Q: The target is 2-dehydro-3-deoxy-6-phosphogalactonate aldolase from Gammaproteobacteria.

Target sequence: MANLKANPFFQSLPLVAILRGILPSEILPAAKILIEEGYRFIEVPLNSPDALMSIKLLVDEYGDEAIVGAGTVTDQQKLIDVLETGAKLIVTPNMNPDVISIASKRGCIVMPGIQTTTEAFTALSCGASALKFFPAEVIGAKGIKAMKSVLPEGTVCLPVGGVAANKESMQEYLDVGADGFGLGSGLYQKGMSLEELKSRSHAYKKAWLGTQK

Starting nanobody: QVQLQESGGGLVQPGSSLRLSCAASGFTFDKYSMHWVRQAPGKGPEWVSSISSKGRFTNYATSVKGRFSISRDNPSKTLYLQMNSLRPEDSAVYYCARNRYGPLYFLNFEDLYRGQGTQVTVSS

Modelled complex:
Amino acid sequence: MANLKANPFFQSLPLVAILRGILPSEILPAAKILIEEGYRFIEVPLNSPDALMSIKLLVDEYGDEAIVGAGTVTDQQKLIDVLETGAKLIVTPNMNPDVISIASKRGCIVMPGIQTTTEAFTALSCGASALKFFPAEVIGAKGIKAMKSVLPEGTVCLPVGGVAANKESMQEYLDVGADGFGLGSGLYQKGMSLEELKSRSHAYKKAWLGTQK
Amino acid sequence: QVQLQESGGGLVQPGSSLRLSCAASGFTFDKYSMHWVRQAPGKGPEWVSSISSKGRFTNYATSVKGRFSISRDNPSKTLYLQMNSLRPEDSAVYYCARNRYGPLYFLNFEDLYRGQGTQVTVSS
Repeated sequence: MANLKANPFFQSLPLVAILRGILPSEILPAAKILIEEGYRFIEVPLNSPDALMSIKLLVDEYGDEAIVGAGTVTDQQKLIDVLETGAKLIVTPNMNPDVISIASKRGCIVMPGIQTTTEAFTALSCGASALKFFPAEVIGAKGIKAMKSVLPEGTVCLPVGGVAANKESMQEYLDVGADGFGLGSGLYQKGMSLEELKSRSHAYKKAWLGTQK
Repeated sequence: QVQLQESGGGLVQPGSSLRLSCAASGFTFDKYSMHWVRQAPGKGPEWVSSISSKGRFTNYATSVKGRFSISRDNPSKTLYLQMNSLRPEDSAVYYCARNRYGPLYFLNFEDLYRGQGTQVTVSS
């Protein structure tokens, strides 16, 4: 997937669901809710309980209906373990060139976290599919705008952290060139009911559609 | 060894319907997404439609959406394409295809399995 903007799943709903803390017993019912709502990017952070098991279950059941994988893939050993599950989505909080390069060569969609232009250019040179602007609430729309002014045209920018489920919050970032969002604790928290997940995932989808007129 | 065999093509008039079939063997059919691709003379291959391994998700190229319907029968290892309201621009050789690696949404033209194809010709 060299060009994420051309990916039909991304074009349909460019929202990444981050299921930090989810249990293996919860992952398939949660993924069903998200996919039925139209989500096509789902990641389980590795600091979640038995995360590799949850990721494997996701890949086996939904891997051809969604792009699924892992978050918090901070180093090469963690990446190796994740790749054994068949995961195709690799999200990191940090910019680790080895993780980006290896995952990209394996055909994964890779979304490394960045806060500086040096990190951004390095990530792109290593084959990153998108740049995770994290934490977005700290960088701010002005910070993203400034960085976008020097980044190559067509760079995919995903604010992550503190994005609210309303049109105004999303539009603030879209006005400065964001292309989609990573949705963390506003979407899912450890122990959250499936009914609450359904409600929040719908709210984020509705907010997104509101920005698309 | 993966084998895919398309059938059901023919010469028809504009506005007609055709149903294509694809018999699959040599792999666990219900674990893979399946695709239809078409190729008109002198043109590159064009993705037409996809269906997920369990049949829960389908998608179509803009040019055929609303007219074509993809389906599968996993017990009989058969993929189908119902083509309604056929137009001259639908004339092509139609191939069923499976990605060589993984059940990705996008069909990777450089790394896929396909059959020999079935000719569809729409002409007055």

A: All structures and outcomes here are computed predictions, untested by experiment.

Q: What does Ser33Tyr+Tyr105Arg do to the nanobody?

A: The modelled interface deteriorates. Originally, Ser33 hydrogen-bonds to target Asp64, and Tyr105 rests against target Pro8 and Phe9. The mutant cannot be placed reliably, and neither mutation can be blamed alone.

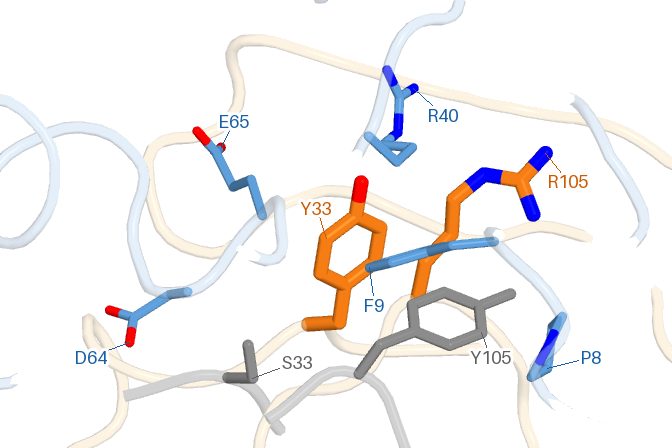
Ser33Tyr+Tyr105Arg near target Pro8, Phe9 and Asp64, with old side chains gray, new ones orange and target residues blue. These views use one predicted model apiece and draw its polar contacts as dashes; the text counts only contacts that most of the models share.

Q: And Tyr32Phe+Tyr105Lys?

A: Again the modelled interface deteriorates, so the starting design stays. Tyr32 only grazes target Asp64, and the mutant's pose is uncertain. A charge at binder position 105 may suit the nonpolar target Pro8 and Phe9 poorly.

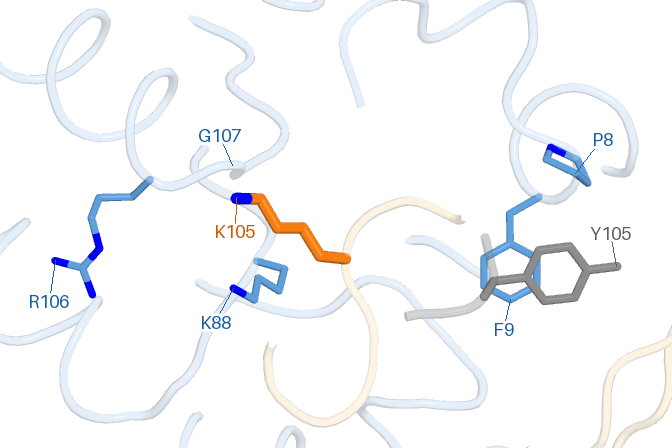
Tyr105Lys overlaid on the earlier pose, near target Pro8, Phe9 and Lys88.

Q: What about Phe57Leu, in CDR2?

A: It improves the modelled interface and is kept. Phenylalanine skims target Arg40 and Glu65, whereas leucine settles against target Phe9 and Glu65, perhaps because a smaller, branched side chain fits more easily.

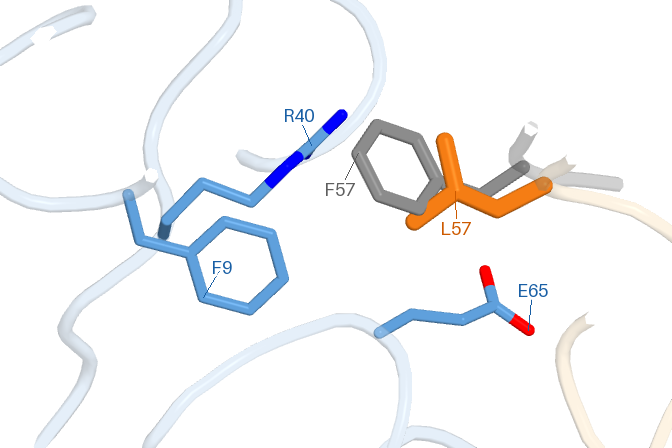
Phe57Leu beside target Phe9, Arg40 and Glu65.

Q: How does Pro103Asn+Tyr105Gly, in CDR3, fare?

A: The modelled interface improves, and both mutations carry forward. Pro103 hardly reaches target Asp64, but Asn103 lies against it and adds a hydrogen bond. Gly105 gives up most of tyrosine's contact with target Phe9 and Asp64, though its flexibility may help the loop settle.

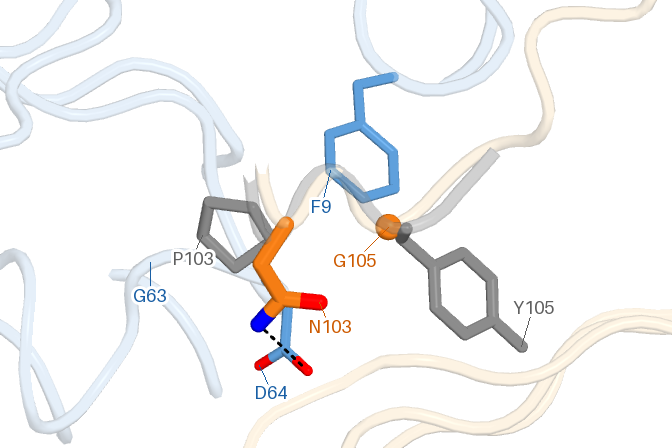
Pro103Asn+Tyr105Gly beside target Phe9, Gly63 and Asp64.

Q: What happens with Arg56Phe+Phe106Leu?

A: The modelled interface deteriorates sharply. Arg56 forms salt bridges with target Glu61 and Glu65, while Phe106 covers target Asn7, Pro8 and Phe9. The mutant has no dependable pose. Losing the charge pairing is a plausible cause, but the ring at 106 may matter too.

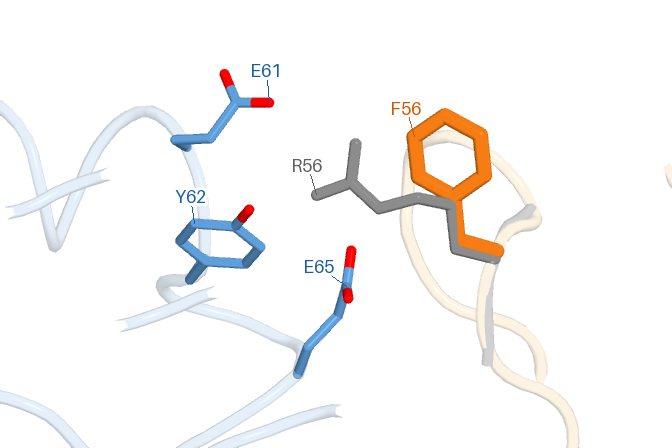
Arg56Phe overlaid on the earlier pose, near target Glu61, Tyr62 and Glu65.

Q: And Phe106Tyr?

A: The modelled interface is essentially unchanged, so Phe106 stays. Either ring sits against target Asn7, Pro8 and Phe9. Elsewhere, binder Lys54 loses its hydrogen bond to the backbone of target Asp60.

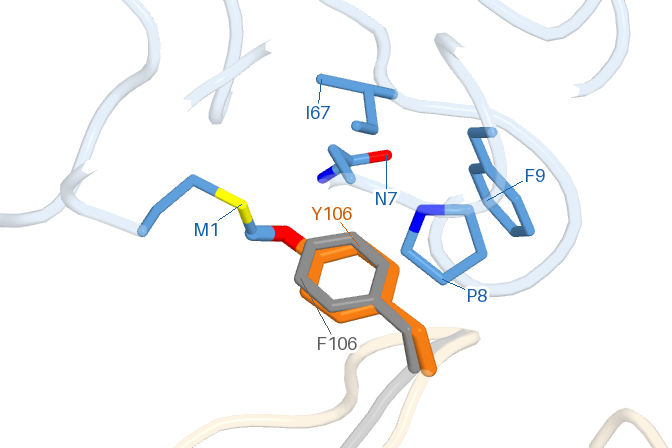
Phe106Tyr beside target Asn7, Pro8 and Phe9.

Q: What comes of Ser33Ala+Arg100Glu+Asn103Gly+Phe106Ile?

A: A large deterioration of the modelled interface. Binder positions 33 and 103 lose their hydrogen bonds to target Asp64, and Ile106 keeps none of the ring's contacts. Position 100 has no stable contact either way. Binder Lys31 gains a salt bridge to target Asp60, while Lys54 loses its bond there. The individual effects cannot be separated.

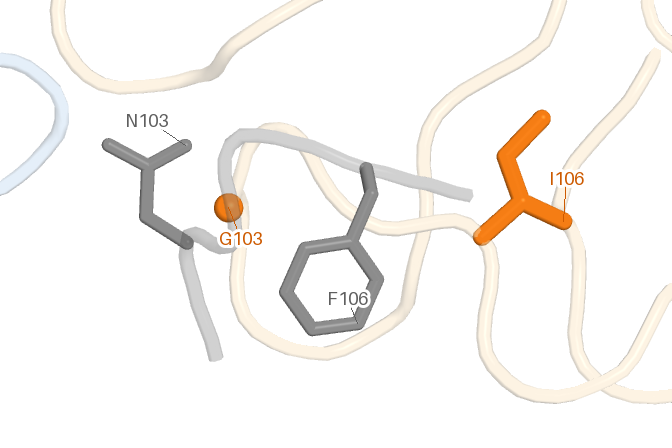
Asn103Gly+Phe106Ile, with the old binder overlaid on the new pose.

Q: What about Asn103Gly alone?

A: The modelled interface deteriorates. Glycine loses the hydrogen bond to target Asp64 and merely brushes target Gly63 and Lys88. Binder Lys54 and Phe106 also let go of target Asp60 and Pro8, respectively, suggesting that asparagine helps position the wider interface.

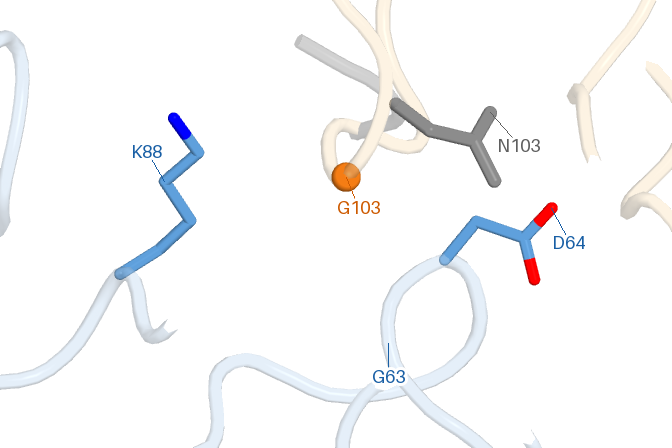
Asn103Gly near target Gly63, Asp64 and Lys88.

Q: How about Asp30Ser+Ser33Ala+Leu104Val+Phe106Tyr?

A: This mutant improves the modelled interface and becomes the best design so far. Ala33 nestles against target Asp64, hydrogen-bonding through its own backbone, and binder Gly105 gains a backbone-to-backbone bond with that residue. Tyr106 hydrogen-bonds to target Asn7 and extends the ring's contacts to target Met1 and Ile67. Position 30 still makes no lasting contact, 104 still grazes target Asp64, and binder Lys54 loses its bond to target Asp60. Since Phe106Tyr alone is neutral, the gain seems to need at least one of the other mutations.

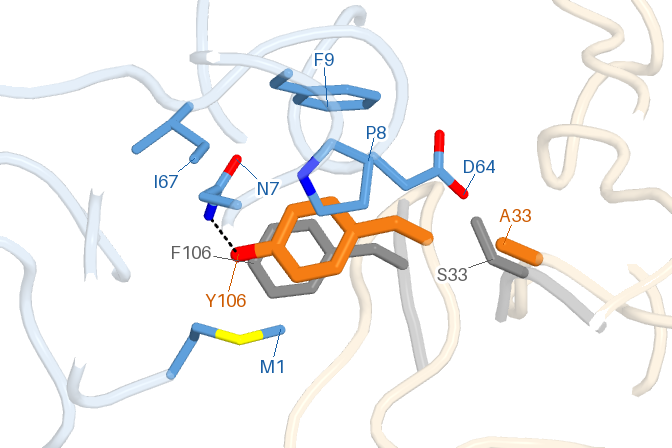
Ser33Ala+Phe106Tyr among target Met1, Asn7, Pro8, Phe9, Asp64 and Ile67.

Q: What does Leu112Ser do?

A: The modelled interface holds level, and leucine stays. Neither residue at this CDR3 position steadily touches the target. Binder Lys54 regains its bond to target Asp60, while binder Gly105 loses its bond to target Asp64.

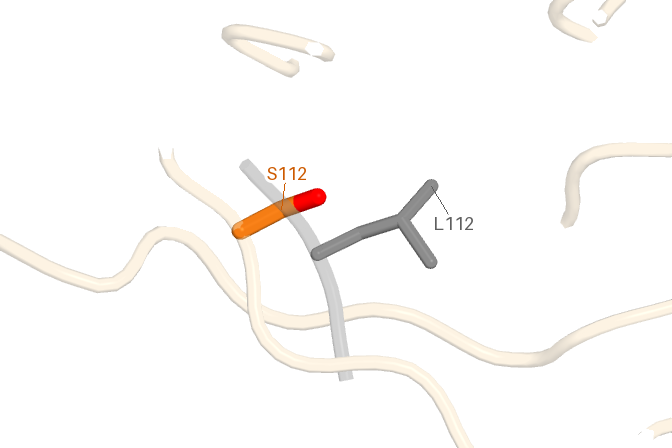
Leu112Ser, with no target residue close enough to show.

Q: And Ser53Arg+Asn103Thr?

A: Here the modelled interface deteriorates greatly. Ser53 holds target Asp64 through backbone and side chain. Arginine keeps the backbone bond, forms a salt bridge there and reaches the backbone of target Asp60 and Glu61. However, Thr103 only skims target Asp64, against which binder Ala33 loses its close fit and Gly105 its bond. These losses may outweigh the new polar contacts.

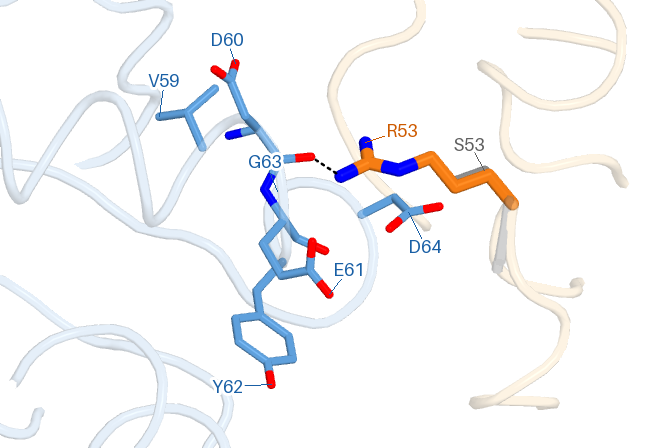
Ser53Arg near target Asp60, Glu61 and Asp64.

Q: What is the effect of Ser52Arg+Gly105Ile?

A: The modelled interface deteriorates severely. Ser52 lies against target Glu65 and Gly105 bonds to the backbone of target Asp64, but no trustworthy pose emerges for the mutant. Larger side chains may crowd either site.

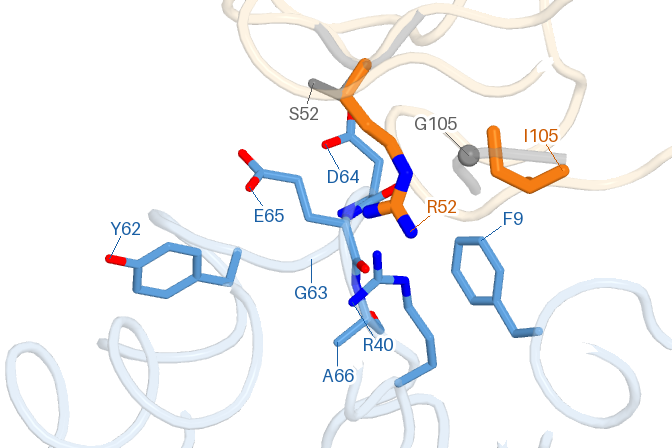
Ser52Arg+Gly105Ile overlaid on the earlier pose, near target Phe9, Asp64 and Glu65.

Q: How does Gly102Ala fare?

A: With it, the modelled interface deteriorates. Neither residue makes steady target contact, yet binder Asn103 and Gly105 lose their hydrogen bonds to target Asp64. The added methyl group may reshape CDR3.

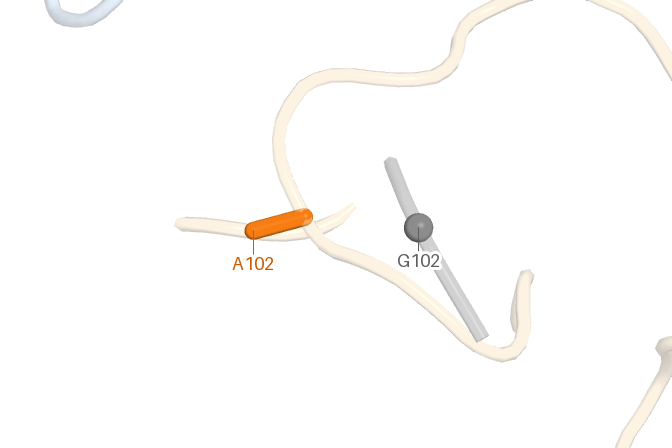
Gly102Ala, with the old binder overlaid on the new pose.

Q: And Gly105Asp?

A: The modelled interface deteriorates steeply. Aspartate loses glycine's backbone bond to target Asp64 and only brushes target Pro8 and Phe9. Binder Asn103 and Tyr106 also lose their hydrogen bonds. A negative charge near target Asp64, or reduced backbone freedom, could be responsible.

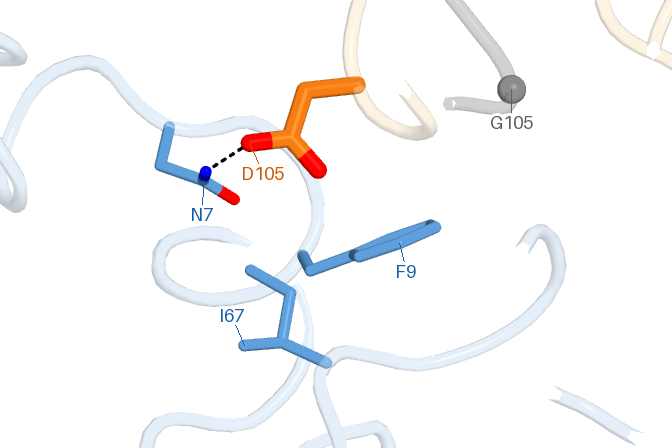
Gly105Asp near target Asn7, Phe9 and Ile67, with the old binder overlaid on the new pose.

Q: What about Val104Ile+Phe109Leu?

A: The modelled interface improves, and both are kept. Where valine grazes target Asp64, the longer isoleucine leans on both Asp64 and Phe9 of the target. That may offset binder Asn103 releasing target Asp64 and binder Tyr106 leaving target Ile67. Position 109 has no stable contact before or after, though an indirect contribution remains possible.

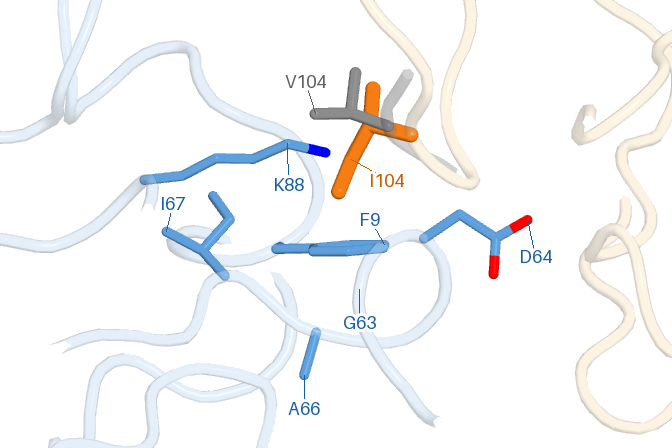
Val104Ile near target Phe9, Asp64 and Ile67.

Q: Which design is best overall?

A: The one carrying Asp30Ser+Ser33Ala+Phe57Leu+Pro103Asn+Leu104Ile+Tyr105Gly+Phe106Tyr+Phe109Leu. Its modelled interface improves greatly on the start and is predicted with confidence.

Final sequence: QVQLQESGGGLVQPGSSLRLSCAASGFTFSKYAMHWVRQAPGKGPEWVSSISSKGRLTNYATSVKGRFSISRDNPSKTLYLQMNSLRPEDSAVYYCARNRYGNIGYLNLEDLYRGQGTQVTVSS

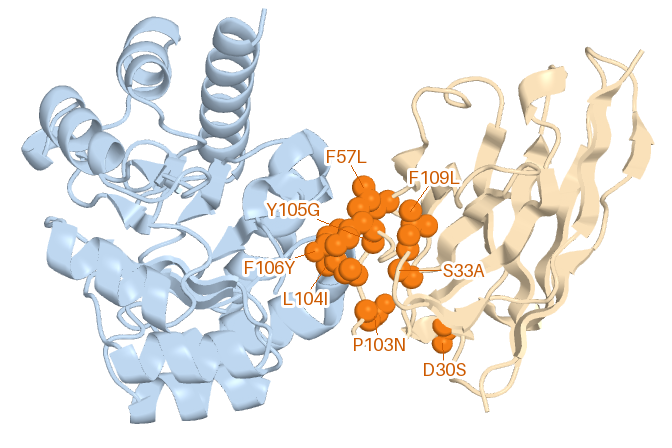
The final complex, with the target pale blue, the binder pale orange and side chains that differ from the start as orange spheres.

Q: What does this target want from a binder?

A: The predictions favor surrounding target Asp64 with hydrogen bonds from small binder residues: Ala33, Ser53 and Gly105. They favor positively charged Arg56 against target Glu61 and Glu65, with compact Ser52 and aliphatic Leu57 alongside. In CDR3, they favor nonpolar Ile104 against target Phe9, an aromatic ring at 106 over target Asn7, Pro8 and Phe9, and Asn103, whose backbone ends up bonded to target Lys88.

They disfavor charge at binder position 105, alanine at 102 and glycine at 103. Bulky residues at 33, 52 or 53, and removal of Arg56 or the ring at 106, also look unfavorable, although that evidence comes only from combined mutations.